# Fitting a helical minibinder to a thioesterase surface

An exposed stretch of β-sheet poses a mixed chemical problem: its nonpolar patches invite burial, while its backbone groups and polar side chains need partners once water is displaced. The target here, a putative thioesterase superfamily protein from Megalodesulfovibrio gigas, presented such strands, bordered by loops and a helix.

Target sequence: MVMSHQMLPEDANPYGSVHGGVILKHIDTTGGVAAMRHARTNVVTASIDRVDFLKPVRVGDLAIFTARLEYAGRTSMDVSVSVIGEDLITGRTQHCAQAMLTYVALDRDGHPIPVPPLLLETDEERQRSEAAAARRKRSAEDKKATRQRG

The binder was a 91-residue miniprotein with two long helices.

Starting sequence: DKELIEALIQLDFLESLLEFFENRKRFFERMLRAVEKALKNSPGGSGDKLKDFKNRIKLLKRIIKKIDNKIEAAEFMIEEQKKYIEELENQ

The predicted pose of the binder on its target:
């Protein structure tokens, strides 16, 4: 899922780069669209598991938000979003941000509902899905260990 | 200077991230209150319906706790970033 926006002067912080809030809004929107297209229902953002702000996006740049569904659980989806800033004059690009978000599918009444399984068409997709599953398992084990130690 | 400007931009990102988490927390808190009210006002549900409400409440509380942890971490990073900026301003 790819969404692109030219960043406008009203999006600027005082230093000529795009406000982080604008970037986060587009990250969440693009990730949400990818999750909604998979689930074909409303979704809500349950967490942002990681956000790396690597370089500022400049006013006037084309900001390219690329969302990819990395993992589908029973009612939840992990979506990665990358942010590329493109200088429209030179065509040069830079990786500005990277995020991992968790979305939950909801019915009209706000109940979590099952999502379709993720179709894994390439070895790369399978490897990423397995890595995402391992991260979720390790996180659950870390919480269990912390609770037992007290 | 360039280092100071980059540090200020990073602070902007961290503050924006904190605001994002706070907004998400408010969203799930509203949802939690709505589910709790629906459970309290239920005209007497079956055991399966009661379990569903209780499971939803547990899930929402878990989500809110995860967001609280992210808020605390973001607040710490913001404080550390402000100290760094102050050091740069005193050079």

The structures were modeled, and every verdict on binding was a prediction drawn from those models, with nothing measured.

At the start, the binder's first helix ran from target Tyr15 and Phe53, past Gly20 and Leu24, to the strand spanning Val44 to Ile48. Its second helix reached target Asp49, His111 and Pro112. Each round mutated the best design so far, the incumbent, and was judged against it.

## The strands and the neighboring helix

Round 1 changed binder Ile67 to Leu, and the predicted binding call was a gain. Both side chains, on the second helix, only grazed target Ala46, although binder Asp12 now rested against target His19 elsewhere. Leucine lacks isoleucine's branch next to the backbone and generally suits a helix better, which may have helped, but the local contacts did not explain the result. Leu67 was carried forward.

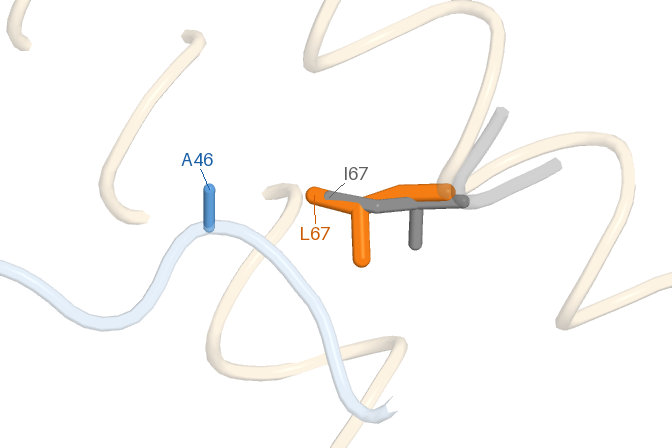
Binder Ile67 to Leu beside target Ala46, with the old side chain in gray, the new one in orange and the target in blue. Here and below, any dashes link polar atoms that lie close in one sampled model; a bond that most other predictions lack is treated as absent in the text.

Round 2 changed binder Gln10 to Lys, and this form was predicted to perform better against the target than the incumbent. Glutamine, on the first helix, had only brushed target Phe53, whereas lysine lay against it. Lysine carries its charge at the end of a hydrocarbon stem, which plausibly made a better cover for the aromatic residue. A distant hydrogen bond also appeared between binder Asp52 and target His111. Lys10 was kept.

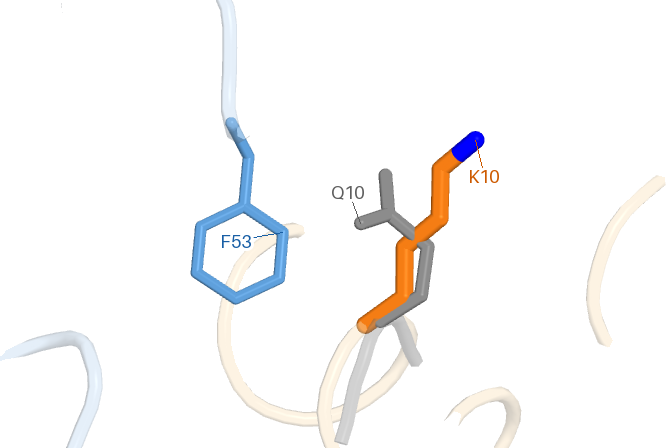
Binder Gln10 to Lys beside target Phe53.

Round 3 introduced Phe20 to Val into the binder, and the modeled affinity was severely compromised. From the middle of the first helix, phenylalanine had bridged Asp28 on the target's helix and Thr45 and Ile48 on its strand. Valine scarcely reached target Leu24 and Ile48, and hydrogen bonds from binder Asp52 to target His111 and from binder Arg56 to the backbone of target Asp109 disappeared. The small side chain probably left a central space unfilled, and the incumbent kept Phe20.

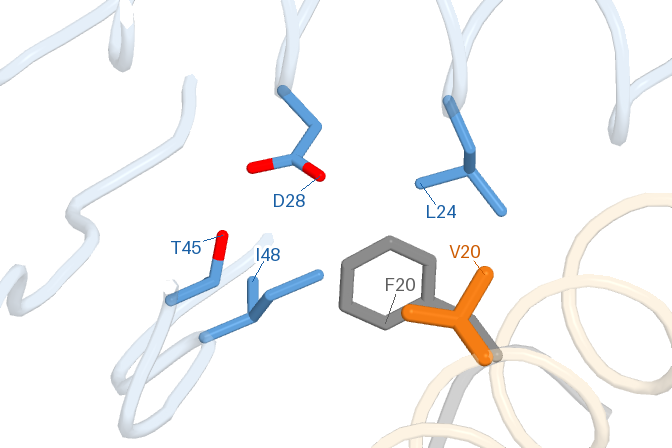
Binder Phe20 to Val among target Leu24, Asp28, Thr45 and Ile48.

## The second helix and the target's loops

Round 4 changed binder Tyr84 to Arg, and the computed binding call was essentially no change. Neither residue, far along the second helix, made lasting contact with the target, which likely explained why exchanging a ring for a positive charge mattered so little. Tyr84 stayed.

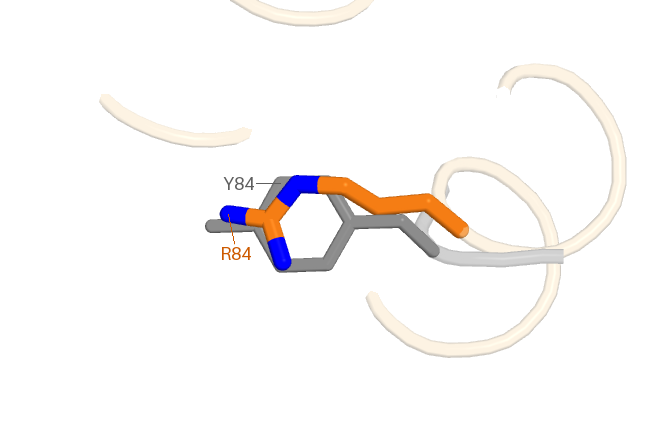
Binder Tyr84 to Arg, with no target residue near enough to be drawn.

Round 5 changed binder Arg56 to Trp, and this form was predicted to perform on a par with the incumbent. Arginine had hydrogen-bonded to the backbone of target Asp109 and leaned on Gly110 and His111. Tryptophan instead covered target Leu106, His111 and Pro112 and bonded to the Gly110 backbone. The binder's own Phe53 also met target His111, while binder Asp52 lost its bond to that histidine and binder Ile5 lost its packing against target Tyr15. The gains and losses apparently balanced, and the mutation was not adopted in this round.

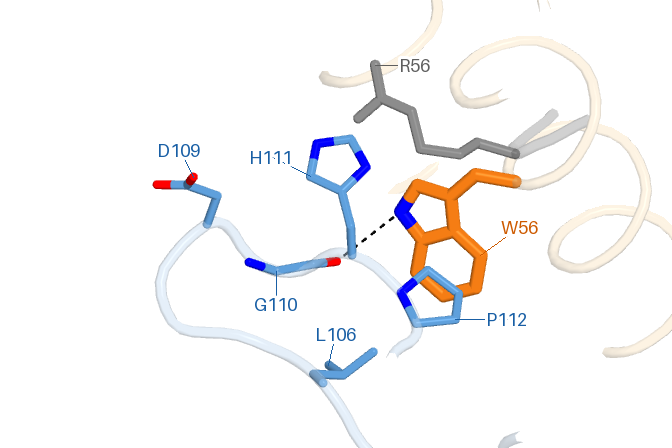
Binder Arg56 to Trp beside target Leu106, Asp109, Gly110, His111 and Pro112.

Round 6 introduced Glu6 to Phe, Arg56 to Trp, Leu60 to Phe and Lys66 to His into the binder together, and the predicted affinity was improved. Binder Glu6, on the first helix, and Leu60, on the second, had lacked stable partners. Now Phe6 lay across target Phe53, Lys55 and Pro56, and Phe60 met target Pro112. Binder Trp56 gave up arginine's backbone bond and rested on target His111 and Pro112, while binder Asp52 again lost its bond to His111. At binder position 66, packing on target Ser47 and a salt bridge to Asp49 gave way to hydrogen bonds with both.

Aromatic rings often sit well against proline, so broader cover of the target's two loop patches was a reasonable explanation, although this round could credit no single mutation. All four entered the incumbent.

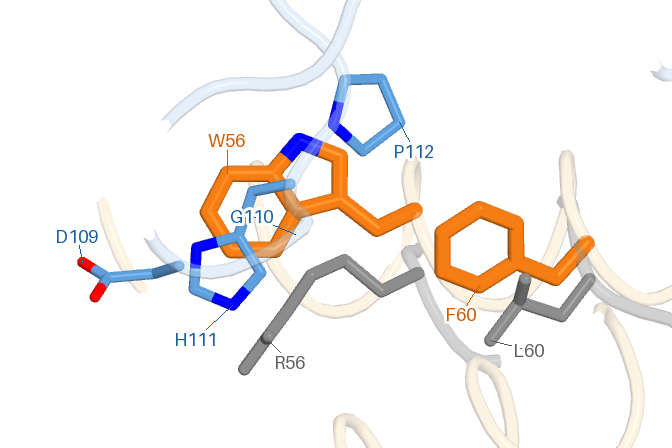
Binder Arg56 to Trp and Leu60 to Phe beside target Asp109, Gly110, His111 and Pro112.

## The binder's ends and connecting loop

Round 7 changed binder Asp1 to Asn, and the predicted binding call was no real change. Neither the acid nor the amide engaged the target from the amino terminus, so the lost charge presumably had little role at the interface. Asp1 remained.

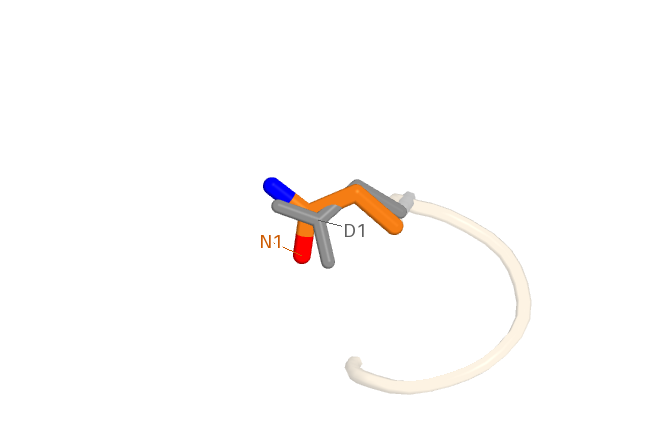
Binder Asp1 to Asn, with no target residue close enough to show.

Round 8 changed binder Lys83 to Glu, and in the model this form performed about as well as the incumbent. This second-helix position had no steady target partner before or after, consistent with its tolerating a charge reversal. Lys83 was retained.

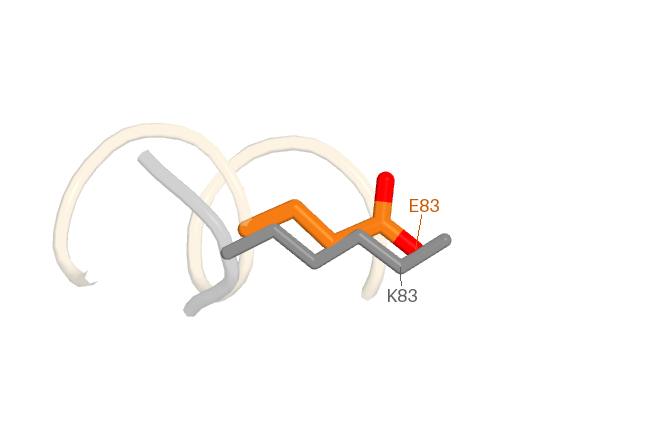
Binder Lys83 to Glu, with no target residue within drawing range.

Round 9 introduced Ser42 to Asn into the binder, and the expected affinity was conserved. Both small polar residues suit a loop such as this one between the helices, and neither held on to the target. The incumbent stood.

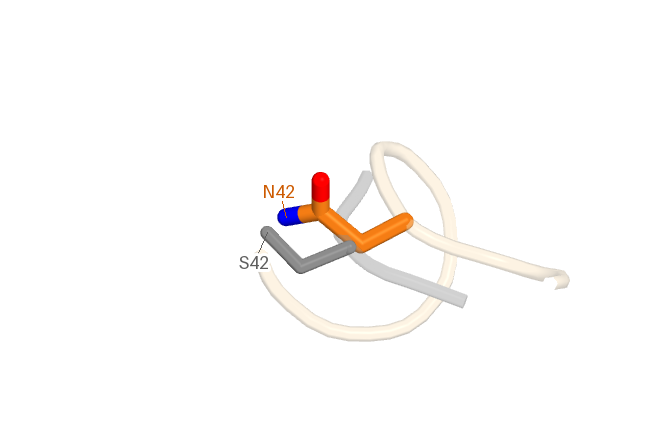
Binder Ser42 to Asn, with no target residue nearby to display.

## The flanks of the site and the strand between them

Round 10 changed binder Ile5 to Leu, and the computed binding call was no appreciable change. Near the start of the first helix, either isomer lay against target Tyr15, suggesting that this ring accepted aliphatic cover of either shape. Ile5 stayed.

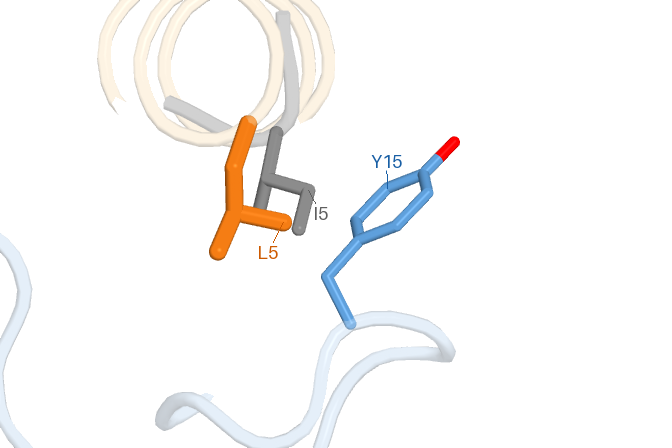
Binder Ile5 to Leu beside target Tyr15.

Round 11 combined Ile5 to Leu, Phe6 to Tyr, Phe28 to Tyr and Leu67 to Ile in the binder, and this form was predicted to perform far worse than the incumbent. Binder Leu5 lost target Tyr15, and Tyr6 kept target Pro56 but released Phe53 and Lys55. On the first helix, Phe28 had covered target Val44, Thr45 and Ala46, whereas Tyr28 merely skimmed the first two. Binder Leu67 had by now settled against target Ser47, but Ile67 found no lasting partner.

Elsewhere, binder Phe20 moved from target Thr45 to Leu24, and binder Phe27 and Met31 lost target Val44 and Gly110, respectively. New packing of binder Asp52 on target His111 and binder Trp56 on target Gly110 evidently did not compensate. Tyrosine's hydroxyl may have been hard to accommodate on closely fitted surfaces, and Ile67 undid an earlier gain, but the blame could not be divided, except that Leu5 alone had been harmless. The whole set was discarded.

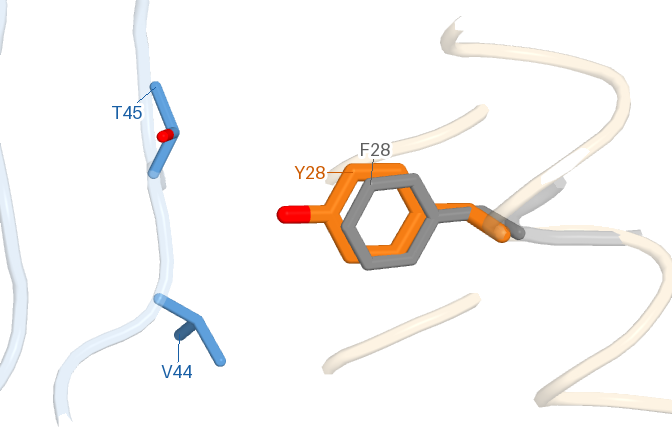
Binder Phe28 to Tyr beside target Val44 and Thr45, with the old binder laid onto the new pose.

Round 12 returned binder Trp56 to Arg, and the modeled affinity was conserved. In place of tryptophan's packing on target His111 and Pro112, arginine lay against His111 and hydrogen-bonded to it and to the Asp109 backbone. Binder Asp52 regained its bond to target His111, while binder Met31 and Phe60 lost their packing on target Gly110 and Pro112, respectively. As in round 5, this loop seemed to accept polar bonds and aromatic cover about equally. Trp56 remained.

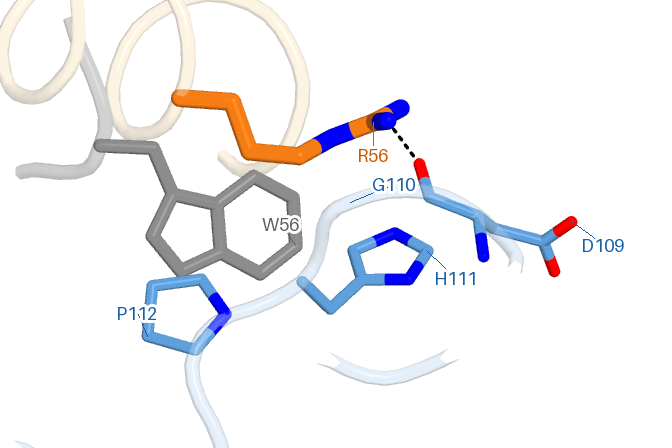
Binder Trp56 to Arg beside target Asp109, Gly110, His111 and Pro112.

Round 13 changed binder Leu8 to Lys, and the predicted binding call was again no change. Both first-helix residues rested on target Tyr15, and binder Asp12 gained a hydrogen bond to target His19. Lysine's stem probably stood in for leucine while its charge stayed in water. Leu8 was kept.

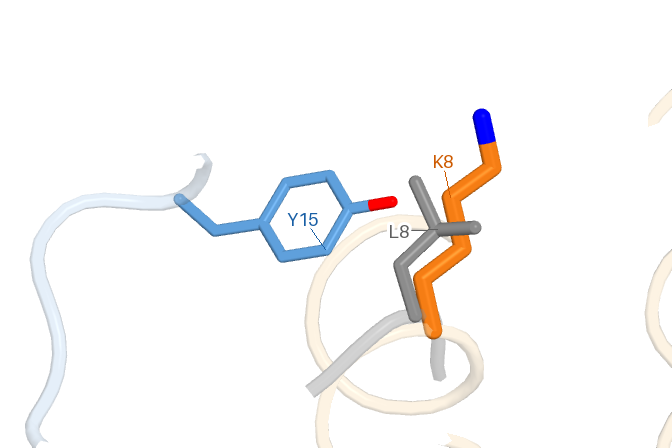
Binder Leu8 to Lys beside target Tyr15.

Round 14 returned binder His66 to Lys, and this form was computed to perform level with the incumbent. Histidine's hydrogen bonds to target Ser47 and Asp49 became packing on the serine and a salt bridge to the aspartate. Either arrangement appeared to satisfy this polar patch, and His66 stayed. With positions 56 and 66 each reverted at no evident cost, Phe6 and Phe60 became the likelier sources of the round 6 gain, although neither was tested alone.

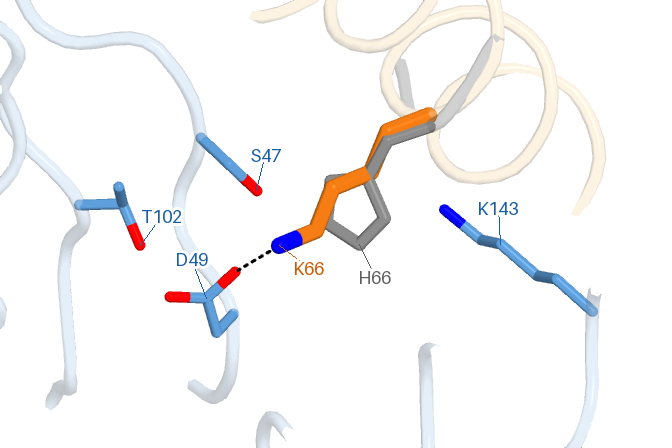
Binder His66 to Lys with target Ser47, Asp49, Thr102 and Lys143.

Round 15 introduced Leu67 to Glu into the binder, and the predicted affinity was badly compromised. Leucine had rested on target Ser47, but glutamate made no stable contact, and the binder shifted on the target. Binder Asp12 lost its bond to the target's Gly20 backbone, binder Leu17 left target Val51, binder Phe20 traded target Thr45 for Leu24, and binder Ile63 met target Val44. A carboxylate is costly to strip of water, which may have forced the rearrangement. Leu67 was retained.

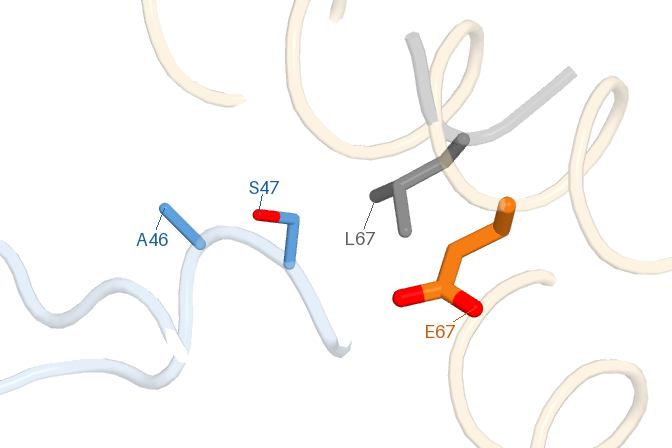
Binder Leu67 to Glu beside target Ala46 and Ser47.

## The whole interface

The best design overall emerged from round 6 and was predicted to bind far better than the start. It carried Glu6 to Phe, Gln10 to Lys, Arg56 to Trp, Leu60 to Phe, Lys66 to His and Ile67 to Leu, and its interface was modeled with confidence.

Final sequence: DKELIFALIKLDFLESLLEFFENRKRFFERMLRAVEKALKNSPGGSGDKLKDFKNWIKLFKRIIKHLDNKIEAAEFMIEEQKKYIEELENQ

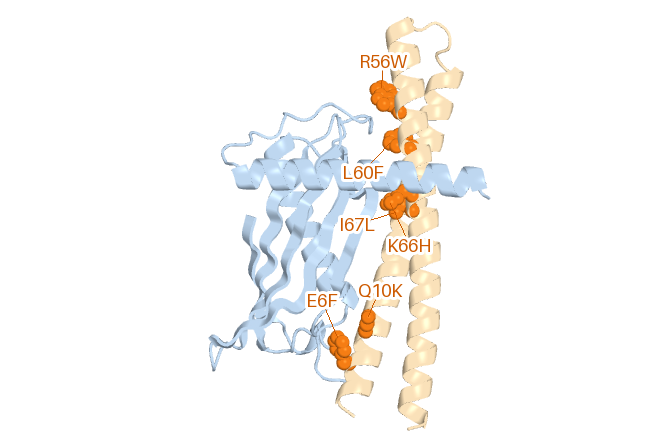
The final complex, with the target in pale blue, the binder in pale orange and side chains that differ from the start as orange spheres.

The predictions favored a long, largely nonpolar binder face, with a large ring at position 20 between the target's helix and strand, and leucine at 67 beside target Ser47. They preferred lysine to glutamine at binder position 10, against target Phe53. Phenylalanines at binder positions 6, 28 and 60 were supported only by grouped mutations. Binder Ile9, Phe13 and Leu17 added packing, and Asp12, Ser16 and Lys70 bonded to target backbone, but none of these was varied.

Other binder positions allowed a choice: Ile or Leu at 5, Leu or Lys at 8, Arg or Trp at 56, and His or Lys at 66. Mutations away from the interface made little predicted difference. What the predictions disfavored was shrinking position 20, placing an acid at 67, and the combination that put tyrosines at 6 and 28 alongside isoleucine at 67.